Researcher: The target is an HTH cro/C1-type domain-containing protein from Stenotrophomonas: MGLDMSAIDDLIDLARSKCDRPSDRALAERLKMSPNSISVWRKGGKITDEHLALLIELSNSDPSIALQVRAEQASSKAEIRLWNHMLTRLASAALLGVMYIM

The starting antibody Fv, numbered sequentially along each heavy (HC) and light (LC) chain, is: VH: EVKLVESGGGLVKPGGSLKLSCAASGFTFSDYWMSWVRQTPEKRLEWVATISKDGSITYSLDSVKGRFTFFRDNARNTLYLQMSSLRSEDTAMYFCSRRESGRGLVYWGQGTLVTVSS VL: DVLMTQTPLSLPVGLGDQASISCRSSQSLPQRIGNTYLEWYLQKPGQSPKLLIYKGLLQASGVPDRFSGSGSGTDFTLKISRVEAEDLGVYYCFQSSQLPYTFGGGTKLEIK

Modeller: All structures and binding effects here are computed, and none is measured.

Researcher: How does the first mutant, HC Y59I + LC R32M + LC L58F, fare?

Modeller: It is predicted to be harmful. In the parent sequence, HC Y59, LC R32 and LC L58 rest against target L3, M5 and D13, respectively. The mutant has no reliable pose, so its contacts are unknown and no single substitution can be blamed.

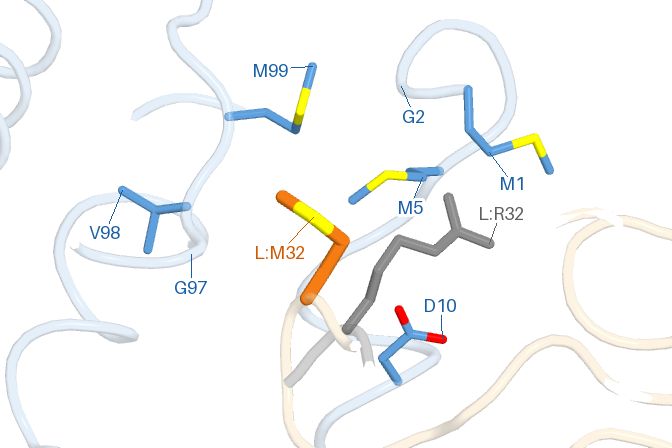
LC R32M near target M5 and D10, with the old side chain gray, the new one orange and target residues blue. Each close-up shows one of several predicted models, with close polar atoms joined by dashes; a bond that most other predictions lack is treated as absent in the text.

Researcher: What about HC S101A + LC G34T?

Modeller: That comes out behind in the prediction. Alanine cannot keep the hydroxyl that HC S101 presumably uses to hydrogen-bond to target D9. Threonine adds bulk where LC G34 grazes target L14. Either could matter, as the new arrangement is uncertain.

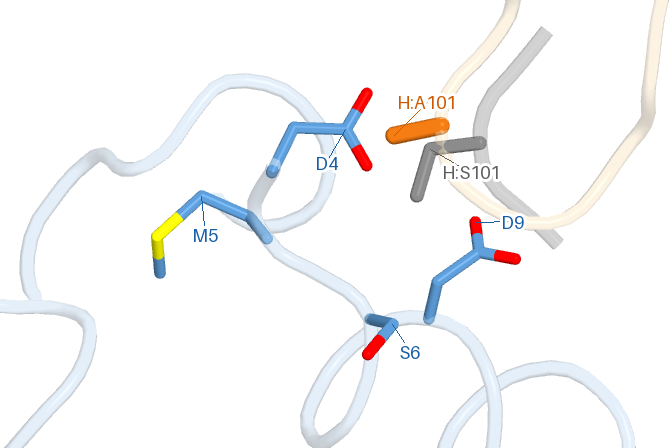
HC S101A beside target D4, S6 and D9.

Researcher: And HC R103Y + LC Y54F?

Modeller: The calculation disfavors it. HC R103 sits near the like charges of target R16 and R42, while LC Y54, in the framework, hydrogen-bonds to target R16. Losing that hydroxyl may outweigh any relief from repulsion, though no dependable structure confirms this.

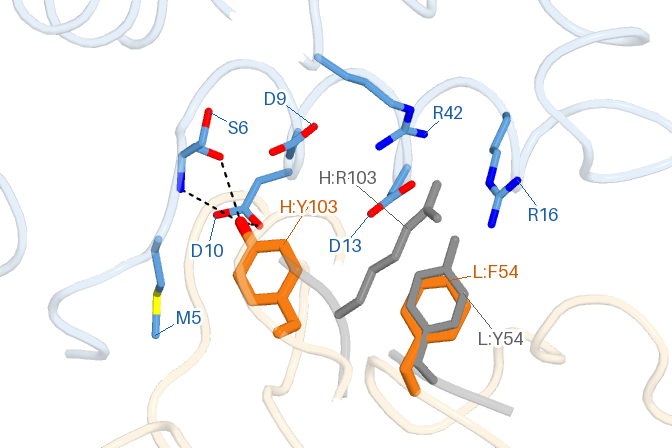
HC R103Y + LC Y54F with target D13, R16 and R42.

Researcher: What does HC S101K + LC Y54E do?

Modeller: It gives a large predicted loss. The new charges look complementary to target D9 and R16, the original hydrogen-bond partners, yet no convincing complex emerges. Matching charges may not be enough when side-chain reach and shape change.

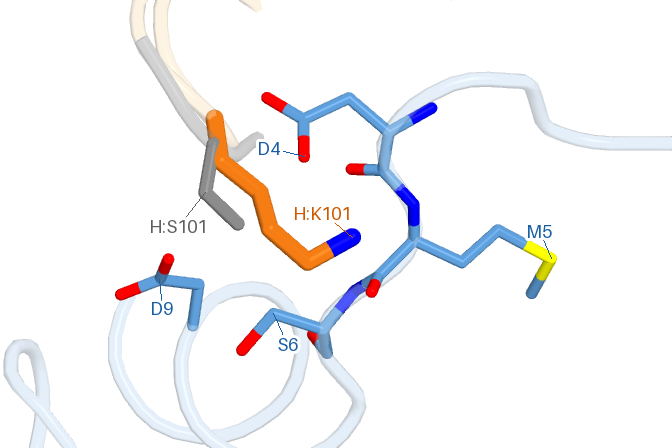
HC S101K overlaid on the parent pose, near target D4 and D9.

Researcher: How about LC I33W alone?

Modeller: This one is predicted to be harmful. LC I33, in CDR-L1, nestles against target A7, D10 and I65. Tryptophan cannot be placed with confidence, and is plausibly too bulky for that spot on the helices.

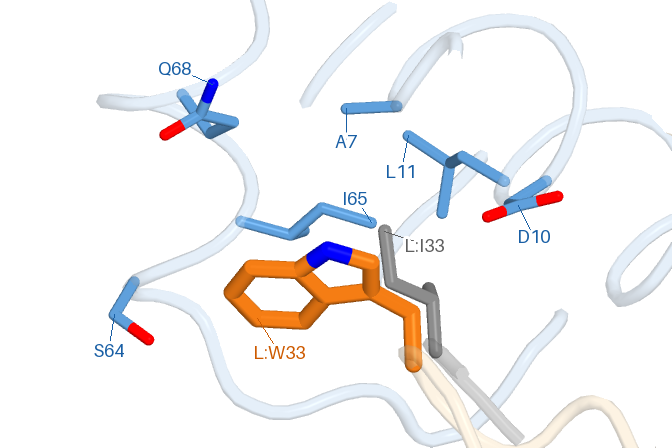
LC I33W among target A7, D10 and I65.

Researcher: Where does HC G102L + LC Y54V land?

Modeller: Far behind in the prediction, with its pose unresolved. Valine cannot supply the hydrogen bond from LC Y54 to target R16. Leucine may also crowd or stiffen CDR-H3, where HC G102 only brushes target D4 and D13.

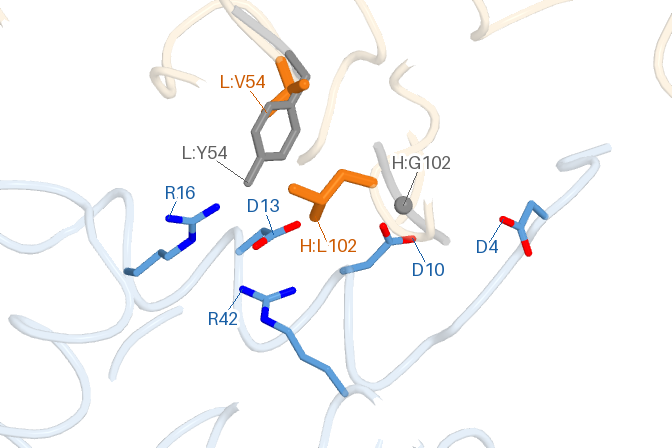
HC G102L + LC Y54V overlaid on the parent pose, with target D4, D13 and R16.

Researcher: What happens with HC G102R + LC L58Q?

Modeller: It is a predicted loss. Arginine might seem suited to target D4 and D13, but it replaces a flexible glycine, while polar glutamine replaces a leucine lying against target D13. Without a trustworthy pose, the cause stays open.

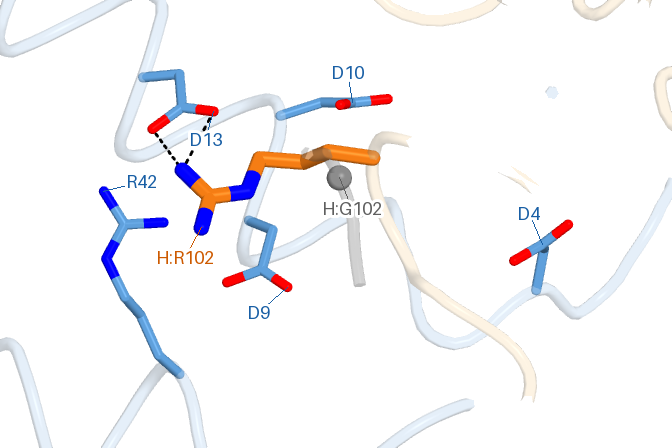
HC G102R near target D4, D9 and D13.

Researcher: And HC T50E + LC I33K + LC Y54L?

Modeller: The calculation strongly disfavors it and settles on no clear pose. HC T50 lightly touches target L3, and LC I33 meets target A7, D10 and I65, so both new charges may face nonpolar surfaces. Leucine also gives up the hydrogen bond to target R16.

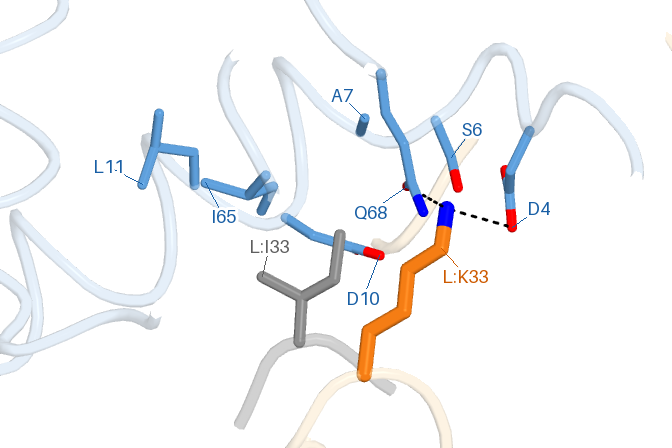
LC I33K with target A7, D10 and I65.

Researcher: How does HC G102K + LC Y54H + LC Y101H compare?

Modeller: It comes out far behind in the prediction. The shorter histidines may fail to preserve the LC Y54 bond to target R16 and the LC Y101 packing against target L3, while lysine enlarges a small loop residue. The new contacts cannot be read reliably.

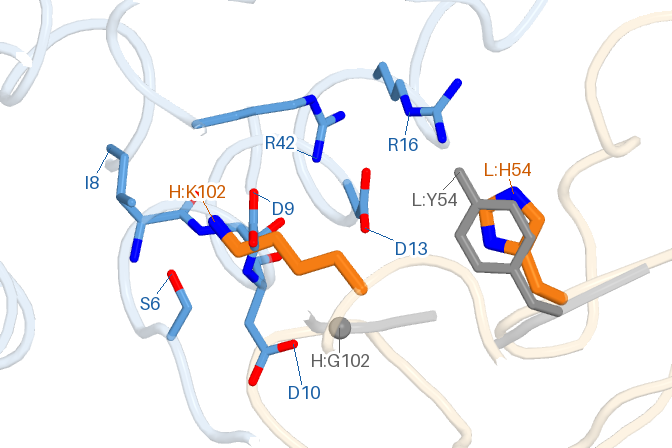
HC G102K + LC Y54H overlaid on the parent pose, near target D9, D13 and R16.

Researcher: What of HC K53H + LC R32V + LC K55N?

Modeller: It is predicted to be very harmful, with no secure pose. LC K55 forms salt bridges to target D10 and D13, LC R32 leans on target M5, and HC K53 skims target D4. Stripping positive charge from beside this acidic surface is a likely cause.

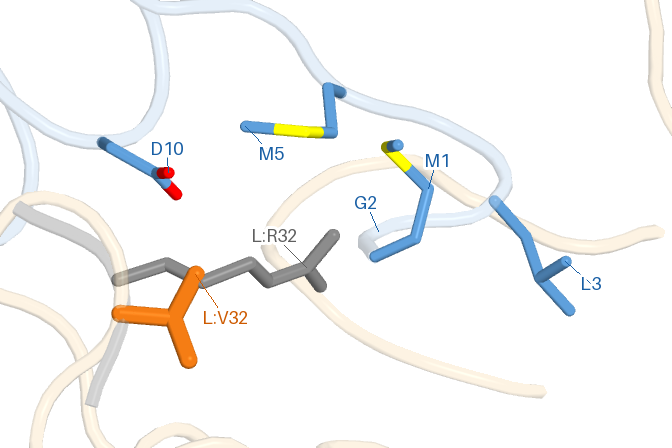
LC R32V overlaid on the parent pose, beside target M5 and D10.

Researcher: And HC S101K + LC I33Q?

Modeller: That pair is disfavored by the calculation. It replaces the serine bonded to target D9 and puts a polar amide where isoleucine meets target A7 and I65. The geometry is uncertain, so lysine itself may not be at fault.

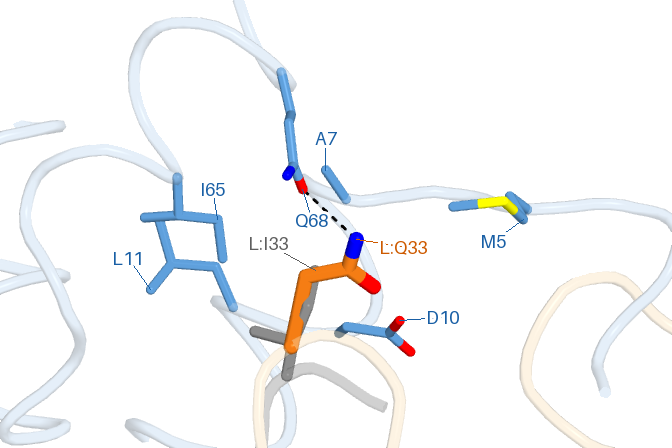
LC I33Q near target A7, D10 and I65.

Researcher: What does HC S101T do alone?

Modeller: It is predicted to be helpful, and becomes the parent sequence. Threonine trades the hydrogen bond to target D9 for one to D4 and packs against target D4 and M5, probably aided by its extra methyl. Salt bridges also appear from HC R103 to target D9 and D13, and from LC K55 to target D9.

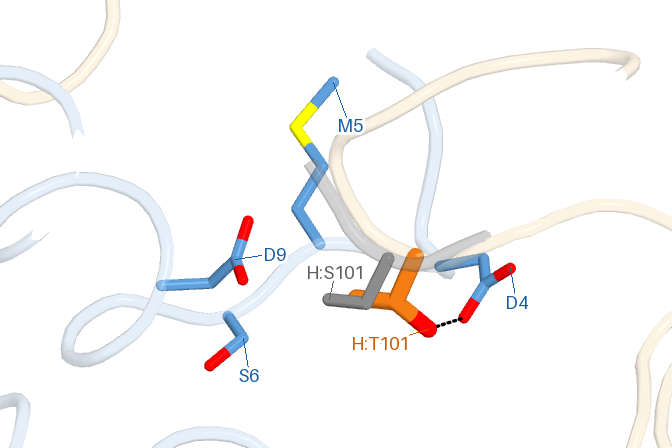
HC S101T with target D4, M5 and D9.

Researcher: How about HC T101R + LC N35L + LC Q59P?

Modeller: That is a large predicted gain, and all three enter the parent sequence. HC R101 exchanges threonine's contacts for a salt bridge to target D9 and a hydrogen bond to the backbone of target R42. LC L35 loses asparagine's bond to the target D10 backbone but lies against target D10 and L14, the latter a natural hydrophobic partner. LC position 59 has no steady contact before or after.

Nearby, LC R32 moves from target M5 to S6, A7 and I65, LC I33 leaves target A7, and HC R103 releases target D9. The credit cannot be divided among the substitutions here.

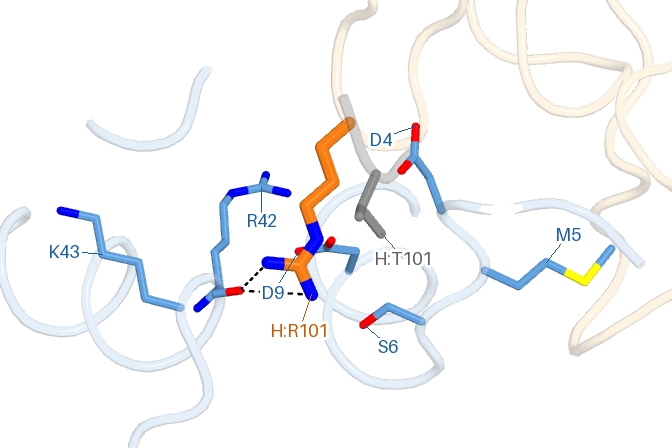
HC T101R among target D4, D9 and R42.

Researcher: What follows from HC R101S + LC L35N?

Modeller: A large predicted loss, with no well-defined pose. These reversions remove the arginine paired with target D9 and the leucine against target L14. LC P59 remains, so it appears insufficient to explain the previous gain.

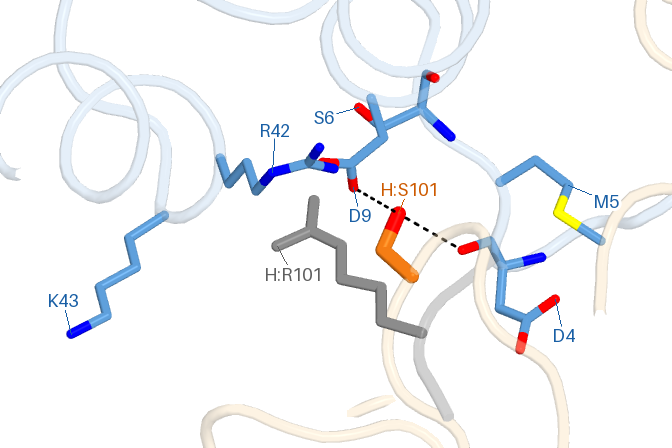
HC R101S near target D9 and R42.

Researcher: And HC Y59R + HC L105F?

Modeller: It comes out ahead in the prediction, and both join the parent sequence. HC R59 rests on target L3 as tyrosine does, and neither residue at HC 105 steadily touches the target. Elsewhere, LC S96 gains a hydrogen bond to target D4 and HC R103 packs against target D13. However, LC E39 nears the like charge of target D4, and HC R101 loses its bond to target R42. The benefit may be indirect, since the substituted residues' contacts do not explain it.

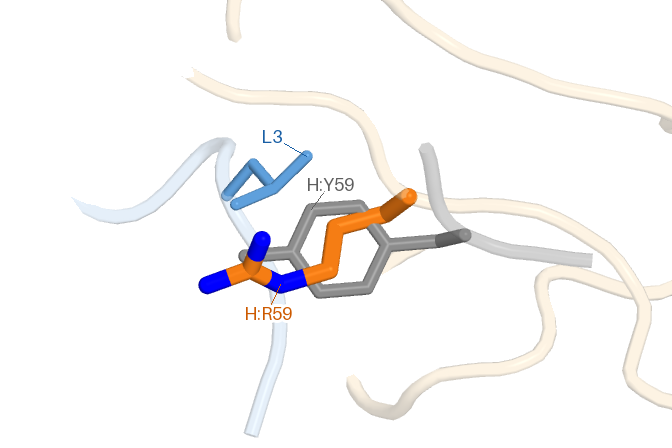
HC Y59R beside target L3.

Researcher: How does HC R101G + LC Y37N fare?

Modeller: It is predicted to be harmless, about level with the parent sequence, which stays. Glycine gives up the salt bridge to target D9 and packing on D4 and S6, merely grazing D4. LC Y37 contacts target D4, M5, S6 and D10, whereas asparagine bonds only to the D4 backbone. Compensation is plausible: HC R103 and LC K55 now pair with target D9, and LC E39 no longer crowds target D4.

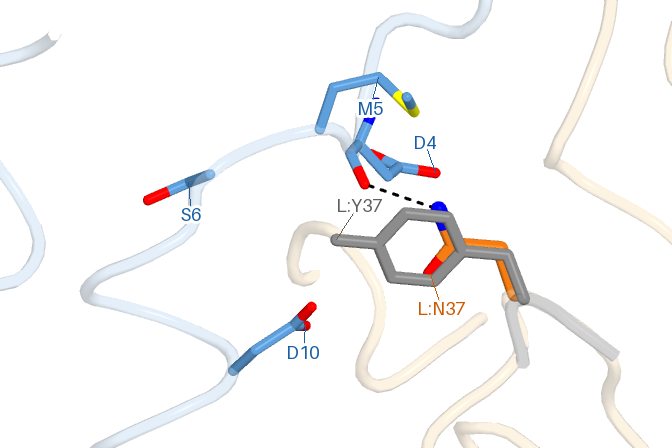
LC Y37N with target D4, M5, S6 and D10.

Researcher: What about HC R59Y + HC R101S + LC L35N?

Modeller: It is strongly disfavored by the calculation. The side chains pairing with target D9 and packing on L14 are removed, and tyrosine returns to the position beside target L3. No credible pose results, so the retained HC F105 and LC P59 seem unable to sustain the gains alone.

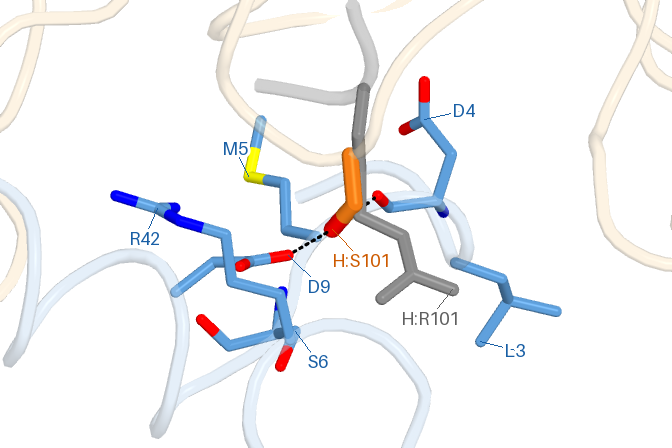
HC R101S beside target D4, S6 and D9.

Researcher: Which design is best overall?

Modeller: The one carrying HC Y59R + HC S101R + HC L105F + LC N35L + LC Q59P. It comes out far ahead of the start in the prediction, with a confidently modelled interface: VH: EVKLVESGGGLVKPGGSLKLSCAASGFTFSDYWMSWVRQTPEKRLEWVATISKDGSITRSLDSVKGRFTFFRDNARNTLYLQMSSLRSEDTAMYFCSRRERGRGFVYWGQGTLVTVSS VL: DVLMTQTPLSLPVGLGDQASISCRSSQSLPQRIGLTYLEWYLQKPGQSPKLLIYKGLLPASGVPDRFSGSGSGTDFTLKISRVEAEDLGVYYCFQSSQLPYTFGGGTKLEIK

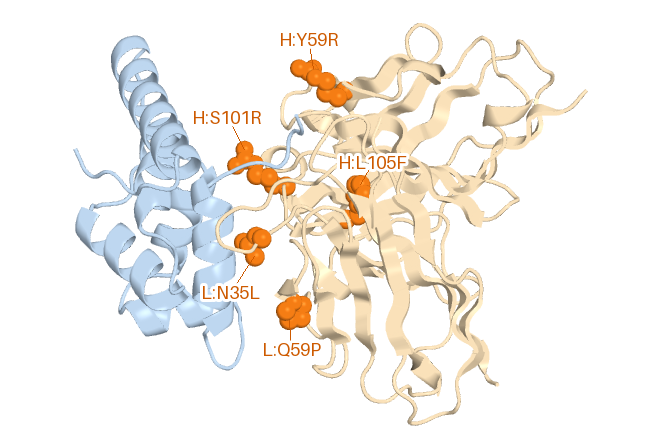
The final complex, with the target pale blue, the binder pale orange and side chains differing from the start as orange spheres.

Researcher: What does this target want from a binder?

Modeller: The predictions favor well-placed positive charges along its acidic N-terminal loop and helix: HC R99 at target D4, HC R101 at D9, HC R103 at D13, LC R32 at D10, and LC K55 at D10 and D13. HC R101 appears replaceable when neighbors take over target D9.

They also favor medium-sized hydrophobic side chains at LC 33 and LC 35, together covering target L11, L14 and I65, and packing around target L3 from HC W33, HC T50, HC R59 and LC Y101. Tyrosine at LC 54 supplies a hydrogen bond to target R16, and every mutant replacing it falls behind, though always with other substitutions.

The predictions disfavor tryptophan at LC 33. Less conclusively, because these come in combinations, they argue against polar residues there, enlarging HC G102, and removing positive charge opposite the target's aspartates.